# A minibinder and an EthD domain-containing protein

The target was an EthD domain-containing protein from Pseudomonadota, and the sequence used may represent just one domain of it.

Target sequence: MINKIQLLFSASNTDDRDKINDLLVSEWESIKQKLPDVQHRRAIRVPNDPTASVPQDGQPDDLPEQPPFDVMLELRGEDVSFDLLIKAIEGIGKRLGPLIDANNSAALVGNEHMIVPGNEPLFLNMVLRRPSKWSREDWHDHWLEHHAADVRENVSGLQGYRQFHADEKASKEAAESARVGIYDYEGTAEGYYSDIEKFLETLSDPEVAKDTGFIDHSRSVMWLYNLYE

Starting binder sequence: GVDDEIRAKIELAKSHQRQGNPAAVSVVMLEINNLVQAHPEVSKETAREAVALAEGLIEFLKDYPFLLHILLRELEVFKERAQ

Predicted starting complex, target first:
């Protein structure tokens, strides 16, 4: 079982994305001394992110409250507990200080499932919410058991796909520990592409929109990133 | 300069359109958009050529709603520069 924490930081100024990333490199150097078997990744939103142009079903394109989630820090490991991951990032939002909009930043903690192997450097991160009509248990079961099978069978050309299923209680604790906003995201659907052409080829596949009716698109966020180790 | 580079990409996009390749068209249009946004010196005349190209692609991309929505936002950028 892969345990993961994902921090999604919204920059106070988009021009500060690289500076936030530089500070996150320093945070990782400290973290790896304490947790040497934990892996990390960072992600920075691509410039002129084309996913900002993709409307959500039933919602206006200009929803004013979508968090930009400009920079990501991710820690993951097989033998690390949620509590150790949460402790490792204690106070990080405070240390980033005025560079981030902490209330518009998020933390998720949970389990990662590899659906399609791959770790290509262009990263589509879909931060998902559940419609209220779904129980949490039924929603996560559908996502893992039915939607993942549909993706494996019907969305050809994927170069990687993971599902990160957030634990509600642990994610709240992580947000408090990191000093960022508390949100009710259920997890992330994570697509991996070698380059922008591969990403756009996937978007040209009519099967890519199939079986997405279980997602609360109006309250979910989808951004494209470059990954860094 | 950058105007000449954009015009070359406009011709490449038209070539991909003639070949019936929506993903390749969309790659080139994204590259044009990135150049326009990165380069304030792009002329209004070149931006107008990008507008005409993008408008001509709406019908071509009608069956690819995600690609079409990306195109329509790029068209907004080009129109703003072309004013």
């Amino acid at each position: 079982m892969i345990n993961k924490i994902q921090l999604l930081f919204s920059a106070s100024n988009t021009d500060d994305r690289d500076k936030i990333n530089d500070l996150l490199v320093s945070e990782w150097e400290s973290i790896k001394q304490k947790l040497p078997d934990v892996q990390h990744r960072r992600a920075i939103r691509v410039p002129n992110d084309p996913t900002a142009s993709v409307p959500q079903d039933g919602q206006p394109d200009d929803l004013p409250e979508q968090p930009p989630f400009d920079v990501m820090l991710e820690l993951r490991g097989e033998d690390v507990s949620f509590d150790l991951l949460i402790k490792a990032i204690e106070g990080i939002g405070k240390r980033l200080g005025p560079l981030i909009d902490a209330n518009n930043s998020a933390a998720l903690v949970g389990n990662e499932h590899m659906i399609v192997p791959g770790n290509e450097p262009l990263f589509l991160n879909m931060v998902l919410r559940r419609p209220s009509k779904w129980s949490r248990e039924d929603w996560h079961d559908h996502w893992l058991e039915h939607h993942a099978a549909d993706v494996r069978e019907n969305v050809s050309g994927l170069q990687g796909y993971r599902q990160f299923h957030a634990d509600e209680k642990a994610s709240k604790e992580a947000a408090e520990s990191a000093r960022v906003g508390i949100y009710d995201y259920e997890g992330t659907a994570e697509g991996y592409y070698s380059d922008i052409e591969k990403f756009l080829e996937t978007l040209s596949d009519p099967e890519v929109a199939k079986d997405t009716g279980f997602i609360d698109h109006s309250r979910s966020v989808m951004w494209l990133y470059n990954l860094y180790e | 300069g950058v105007d000449d580079e954009i015009r070359a990409k406009i011709e490449l996009a038209k070539s991909h359109q003639r070949q019936g390749n929506p993903a390749a068209v969309s790659v080139v249009m994204l590259e044009i958009n990135n150049l326009v946004q990165a380069h304030p010196e792009v002329s209004k005349e070149t931006a107008r050529e990008a507008v005409a190209l993008a408008e001509g692609l709406i019908e071509f991309l009608k069956d690819y709603p995600f690609l079409l929505h990306i195109l329509l936002r790029e068209l907004e950028v080009f129109k703003e520069r072309a004013q």

The starting design, a minibinder of 83 residues, faced the target with its second and fourth helices. Along helix 2, Ala23 rested against target Glu201, Val27 against Glu197 and Leu200, and Leu30 against Pro50 and Ile196, while Asn34 formed a hydrogen bond with target Asn48. Tyr64, in a binder loop, touched target Ser204.

On helix 4, Phe66 lay among target Val54, Leu203, Val208 and Ala209, and Leu67 met target Leu200 and Ser204. Binder His69, Ile70 and Arg73 leaned on target Pro55, Pro50 and Ser53, respectively.

Each candidate was made from the best design so far, called the baseline, and compared with it. Every structure, gain, loss and neutral result described here was estimated by computation rather than measured.

## 1. p.Leu30Gly

When p.Leu30Gly was modeled, the complex with the target was destabilized. Leu30 had reached from helix 2 to target Pro50 and Ile196, joining two segments that lie far apart in the target sequence. With glycine there, the binder could not be placed with confidence. Loss of this nonpolar bridge was a plausible cause, and glycine may also have loosened the helix. The starting design remained the baseline.

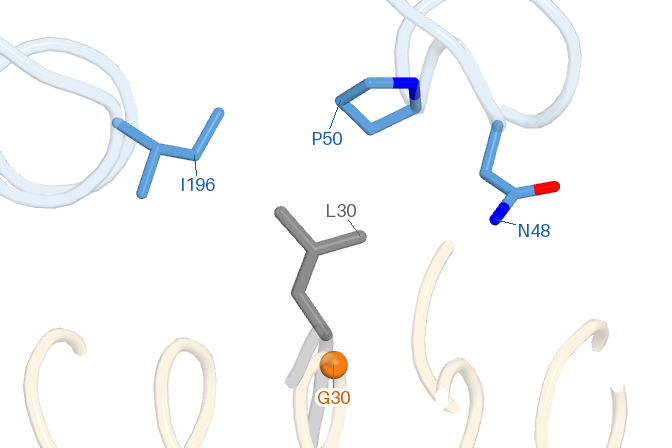
The p.Leu30Gly site, with the old side chain in gray, the new residue in orange, and target Asn48, Pro50 and Ile196 in blue. Dashes in these pictures mark polar contacts in a single prediction; only those that persist from model to model count as bonds in the text.

## 2. p.Leu30Ile and p.Ile70Tyr

Given p.Leu30Ile and p.Ile70Tyr, predicted binding to the target dropped sharply. The original residues had converged on target Pro50 from helices 2 and 4, with Leu30 also touching Ile196. No reliable arrangement emerged for the candidate, and it was set aside. Isoleucine branches closer to the backbone than leucine, and tyrosine adds bulk, so either substitution could have spoiled the fit around the proline.

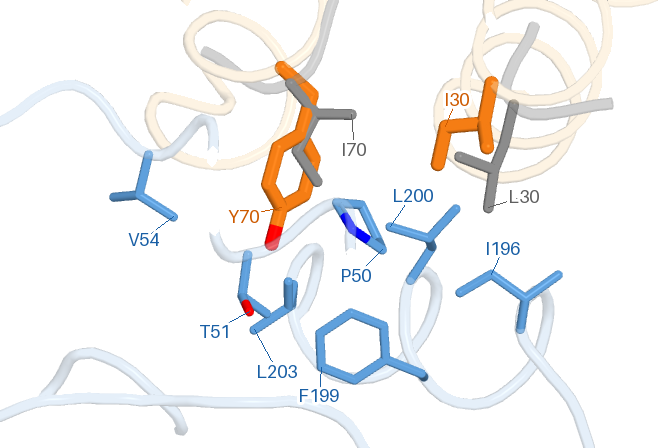
Substitutions p.Leu30Ile and p.Ile70Tyr among target residues including Pro50, Val54, Ile196 and Leu200.

## 3. p.Phe66Val

What p.Phe66Val did to the binder was lower its predicted affinity. At this helix 4 position, valine still met target Val54 and Leu203 but no longer reached Val208 and Ala209. Its short, branched side chain, which is also less at home in a helix, probably offered nothing to compensate for the lost ring. The baseline kept Phe66.

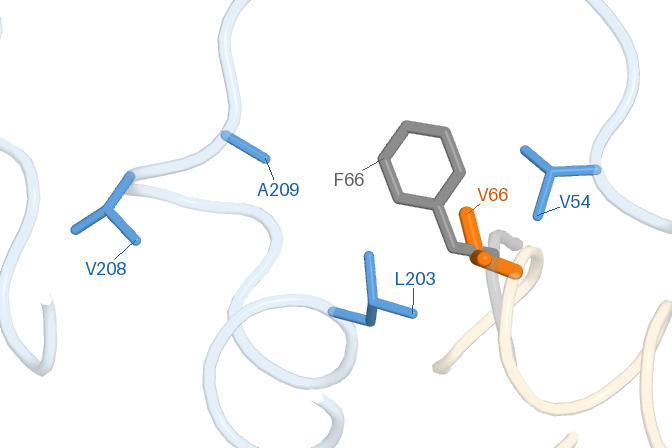
Substitution p.Phe66Val beside target Val54, Leu203, Val208 and Ala209.

## 4. p.Val27His and p.Arg73Tyr

When the binder carried p.Val27His and p.Arg73Tyr, its expected affinity held roughly steady. On helix 2, histidine preserved the contacts with target Glu197 and Leu200 and added Ile196. On helix 4, tyrosine lay against target Ser53 as arginine had. Both substitutions appeared to be accommodated, although opposing effects could have canceled. Neither was carried forward.

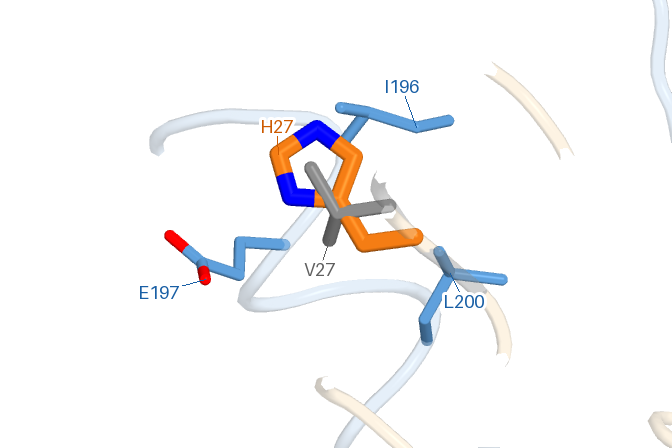
Substitution p.Val27His beside target Ile196, Glu197 and Leu200.

## 5. p.Tyr64Gln

For p.Tyr64Gln, the computed effect on binding was essentially null. Glutamine took over the contact that tyrosine had made from the binder loop to target Ser204, which suggested that this small polar partner did not require an aromatic ring. The baseline retained tyrosine.

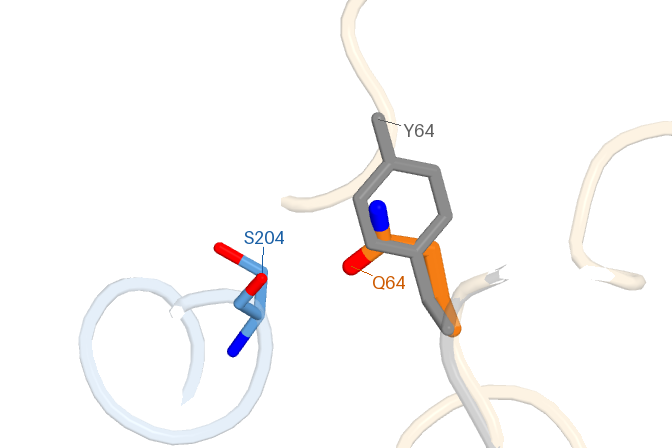
Substitution p.Tyr64Gln next to target Ser204.

## 6. p.Ala23Tyr and p.Leu30Arg

With p.Ala23Tyr and p.Leu30Arg, the candidate was predicted to be a far poorer binder than the baseline. Ala23 had sat against target Glu201 and Leu30 against Pro50 and Ile196, but changing both helix 2 residues left no trustworthy model of the complex. Tyrosine may have crowded the target helix, or arginine may have put a charge on a nonpolar patch. The two effects could not be separated, and the pair was dropped.

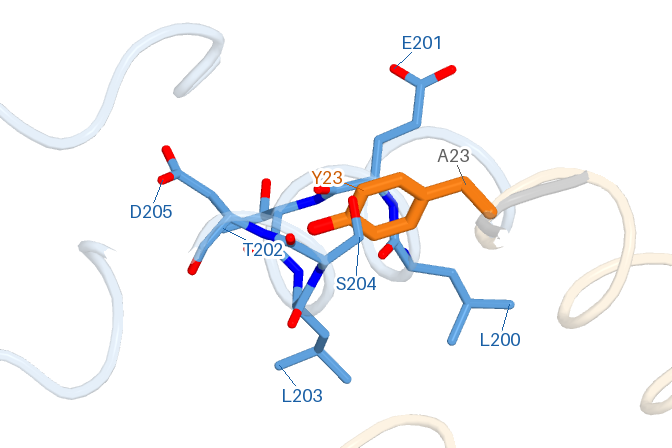
Substitution p.Ala23Tyr, superimposed on the baseline's pose, with target Leu200 through Asp205.

## 7. p.Ser26Phe and p.Leu67Trp

When p.Ser26Phe and p.Leu67Trp were modeled together, the complex was strongly destabilized. Ser26 on helix 2 had only grazed target Leu200, while Leu67 on helix 4 had rested on Leu200 and Ser204. The candidate's position on the target was uncertain. Both substitutions brought large rings toward the same leucine, where there may have been too little room for one or both. The baseline stood.

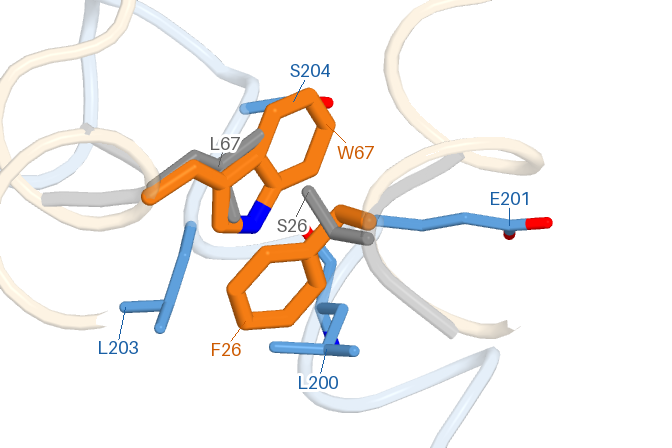
Substitutions p.Ser26Phe and p.Leu67Trp, overlaid on the baseline's pose, with target Leu200, Glu201, Leu203 and Ser204.

## 8. p.Phe66Lys

Given p.Phe66Lys, predicted binding to the target rose. Lysine kept the helix 4 contacts with target Val54 and Leu203 and gave up Val208 and Ala209, while binder Val27 gained a contact with target Ile196.

Valine at position 66 had touched the same target residues and fared worse, so the local contacts did not explain the gain. Lysine can lay its methylene groups on a nonpolar surface while leaving its charge in water, and it may have let the binder settle differently. This candidate became the baseline.

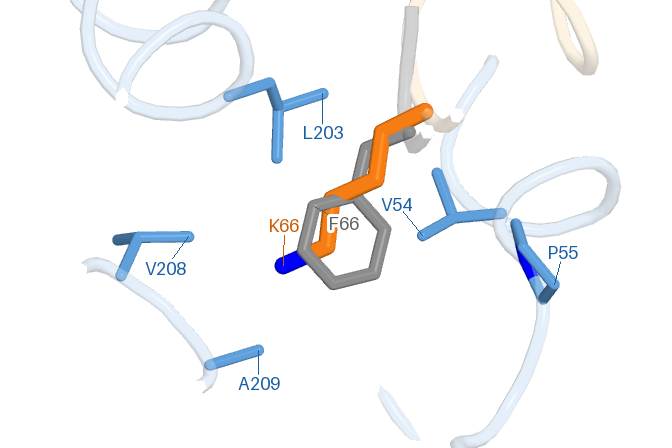
Substitution p.Phe66Lys with target Val54, Pro55, Leu203, Val208 and Ala209.

## 9. p.Leu67Tyr

The effect of p.Leu67Tyr was to lower predicted affinity greatly. In the new baseline, Leu67 on helix 4 nestled against target Leu200, Leu203 and Ser204. With tyrosine, no convincing bound arrangement was found, and leucine was kept. A rigid, hydroxyl-tipped ring probably fitted this site poorly, a reading consistent with the earlier pair that included tryptophan here.

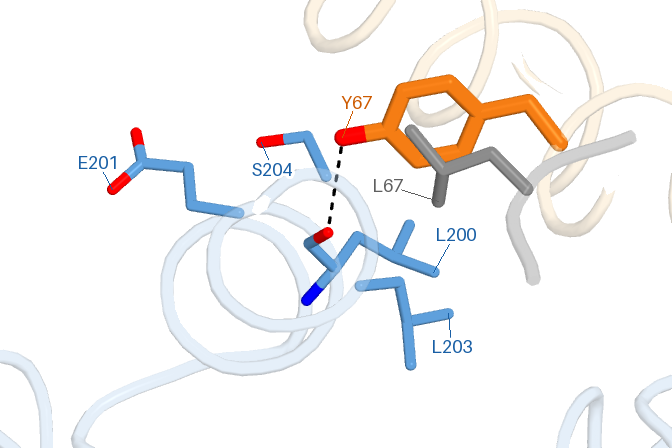
Substitution p.Leu67Tyr with target Leu200, Glu201, Leu203 and Ser204.

## 10. p.Ala23Gly

When the binder carried p.Ala23Gly, its expected affinity fell steeply. The alanine methyl group had touched target Glu201, whereas glycine made no lasting contact with the target. The penalty was large for so small a group and may have reflected both lost packing and a more flexible helix 2. The substitution was not adopted.

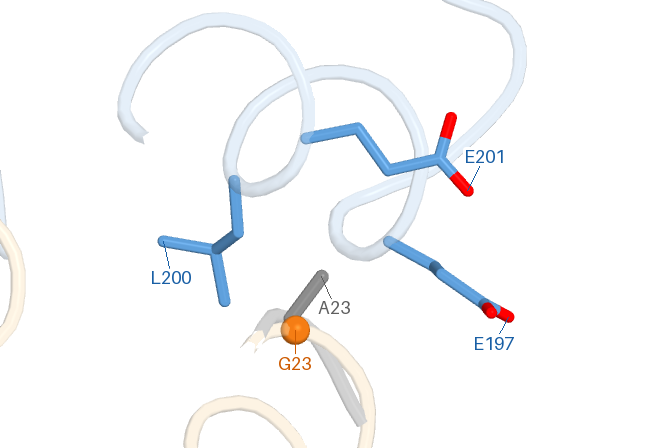
Substitution p.Ala23Gly opposite target Glu197, Leu200 and Glu201.

## 11. p.Val27Glu and p.Tyr64Ser

For p.Val27Glu with p.Tyr64Ser, the computed effect on binding was highly unfavorable. Val27 on helix 2 had lain against target Ile196 and Glu197, and the loop residue Tyr64 against Ser204. The candidate gave no dependable geometry. A carboxylate facing target Glu197 could have been repelled, although shortening residue 64 may also have mattered. The baseline was unchanged.

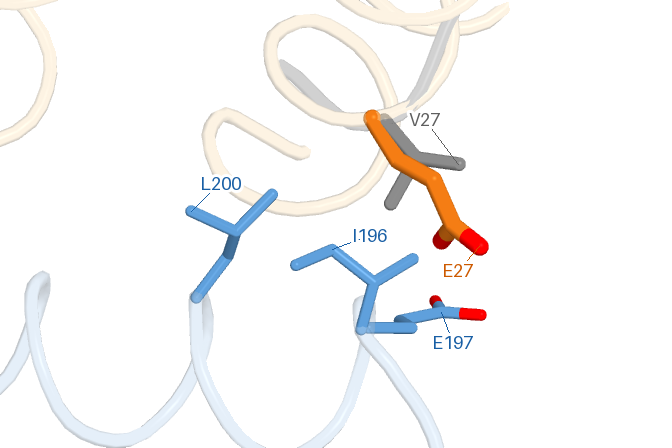
Substitution p.Val27Glu, superimposed on the baseline's pose, with target Ile196, Glu197 and Leu200.

## 12. p.Ile70Trp

With p.Ile70Trp, the candidate was predicted to bind much more poorly than the baseline. Ile70 on helix 4 had fitted against target Pro50 and Val54, and its replacement left the binding mode unresolved. The indole ring was probably too large for this nonpolar site, as tyrosine may have been in candidate 2. Isoleucine stayed.

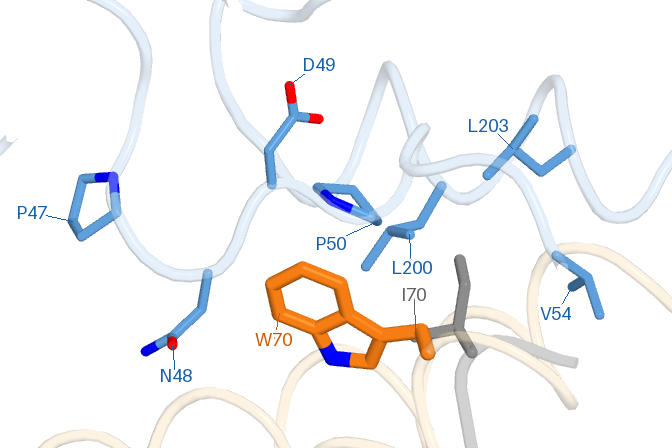
Substitution p.Ile70Trp among target residues including Pro50, Val54, Leu200 and Leu203.

## 13. p.Asn34Asp

When p.Asn34Asp was modeled, the stability of the complex was largely unaffected. Aspartate maintained the hydrogen bond from helix 2 to Asn48 in a target loop. Asparagine and aspartate have similar reach and can both accept a hydrogen bond, which probably made them interchangeable here. The baseline kept asparagine.

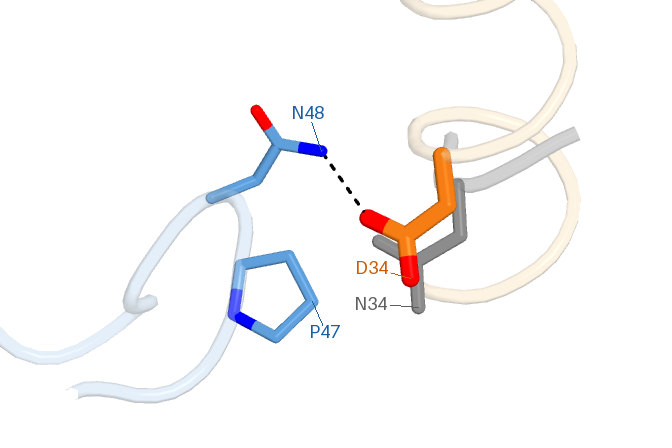
Substitution p.Asn34Asp beside target Pro47 and Asn48.

## 14. p.Val27Ile and p.Tyr64Arg

Given p.Val27Ile and p.Tyr64Arg, predicted binding dropped a long way. Val27 on helix 2 had contacted target Ile196 and Glu197, and Tyr64 in the loop had contacted Ser204, but the candidate could not be positioned reliably. These contacts did not account for so large a loss, since isoleucine is a modest change and both positions had accepted other residues in the starting design. Neither substitution could be singled out, and neither was kept.

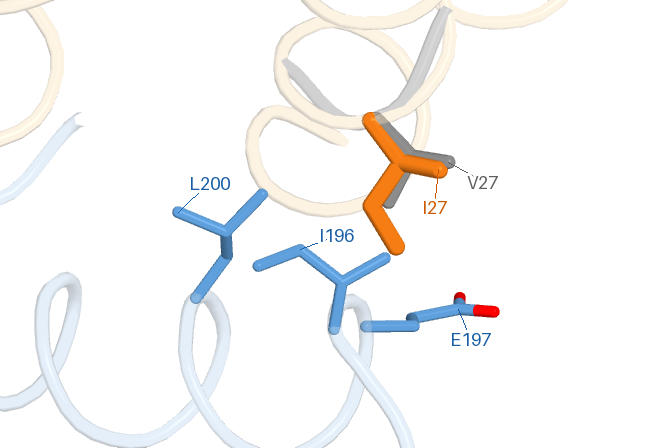
Substitution p.Val27Ile, overlaid on the baseline's pose, with target Ile196, Glu197 and Leu200.

## 15. p.Lys66Tyr

What p.Lys66Tyr did was reduce the binder's predicted affinity. Tyrosine retained the helix 4 contacts with target Val54 and Leu203 and extended to Gln56, Asp57, Val208 and Ala209, yet binder Val27 lost touch with target Ile196. That contact had arrived with lysine and now left with it, suggesting that residue 66 influenced how helix 2 was seated. A broader local footprint did not make a better design, and Lys66 remained.

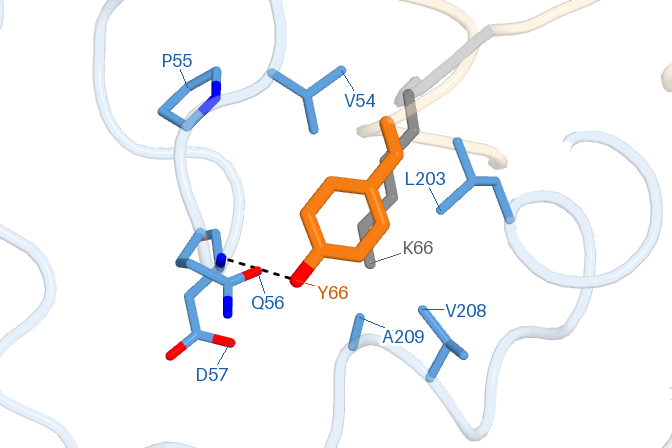
Substitution p.Lys66Tyr with target Val54 through Asp57, Leu203, Val208 and Ala209.

## 16. p.Ala23Val

When the binder carried p.Ala23Val, its expected affinity rose. Valine held the contact with target Glu201 and also reached Leu200, although binder Leu67 no longer touched target Leu203. The order of glycine, alanine and valine at this helix 2 position suggested that a little more nonpolar bulk filled available space against the target helix. Val23 joined Lys66 in the baseline.

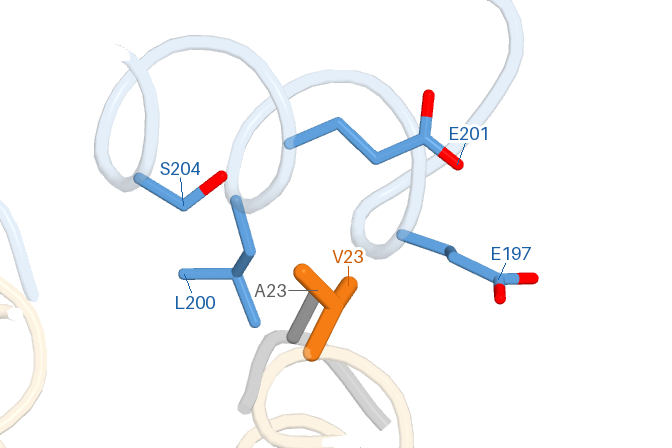
Substitution p.Ala23Val opposite target Glu197, Leu200, Glu201 and Ser204.

## 17. p.Ala24Lys and p.Leu30Tyr

For p.Ala24Lys with p.Leu30Tyr, the computed effect on binding was favorable. Ala24 had made no consistent contact, whereas lysine formed a salt bridge with target Glu197. Farther along helix 2, Tyr30 preserved leucine's packing against target Pro50 and Ile196, gave up its contact with Leu200, and formed a hydrogen bond to the backbone of Pro47. Binder Asn34 also came to rest on that proline.

Tyrosine seemed suited to a site where a nonpolar surface adjoined a backbone carbonyl, and lysine to the acidic face of the target helix. Neither was tested alone, so the gain belonged to the pair, and both were retained.

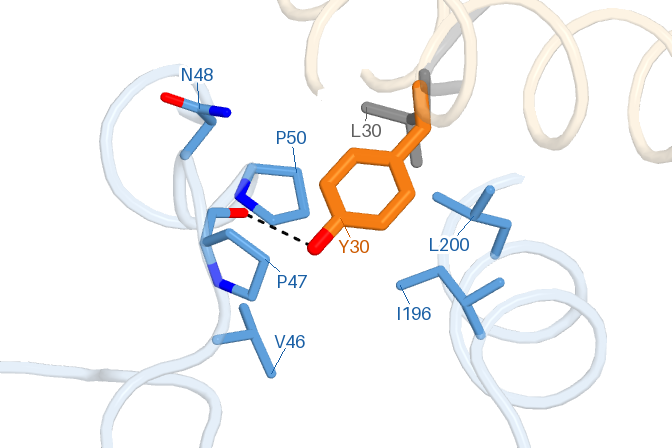
Substitution p.Leu30Tyr with target Val46, Pro47, Asn48, Pro50, Ile196 and Leu200.

## The resulting design and the target's preferences

Candidate 17 was the best design overall, carrying p.Ala23Val, p.Ala24Lys, p.Leu30Tyr and p.Phe66Lys. It ranked far above the starting design, and its interface was predicted with confidence.

Final binder sequence: GVDDEIRAKIELAKSHQRQGNPVKVSVVMYEINNLVQAHPEVSKETAREAVALAEGLIEFLKDYPKLLHILLRELEVFKERAQ

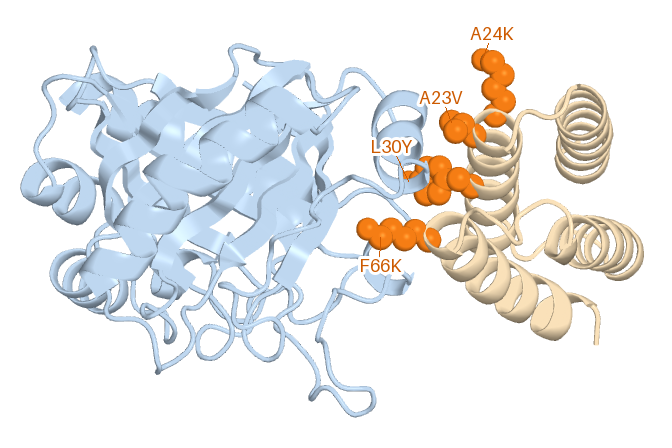
The whole final complex, with the target in pale blue, the binder in pale orange, and side chains that differ from the start as orange spheres.

The predictions favored a binder that closely covered the nonpolar surface formed by target Pro50, Val54, Ile196, Leu200 and Leu203 and made polar contacts around it. On binder helix 2, this meant compact valines at positions 23 and 27, together with the pairing of Lys24, which faced target Glu197, and Tyr30, which combined packing with a hydrogen bond. Position 34 could engage target Asn48 with either asparagine or aspartate, and binder Gln37 also hydrogen-bonded to that residue in the final model.

On helix 4, the predictions favored medium-sized aliphatic side chains at Leu67 and Ile70, and lysine over phenylalanine, tyrosine or valine at position 66. Binder His69 and Arg73 completed this face against target Pro55 and Ser53, while loop position 64 could meet target Ser204 with tyrosine or glutamine.

The clearest choices to avoid, according to the predictions, were glycine at binder positions 23 and 30 and large aromatic rings at 67 and 70. Rings at 23 and 26, glutamate or isoleucine at 27, arginine or isoleucine at 30, and serine or arginine at 64 also warranted caution, although each appeared only as part of an unfavorable pair.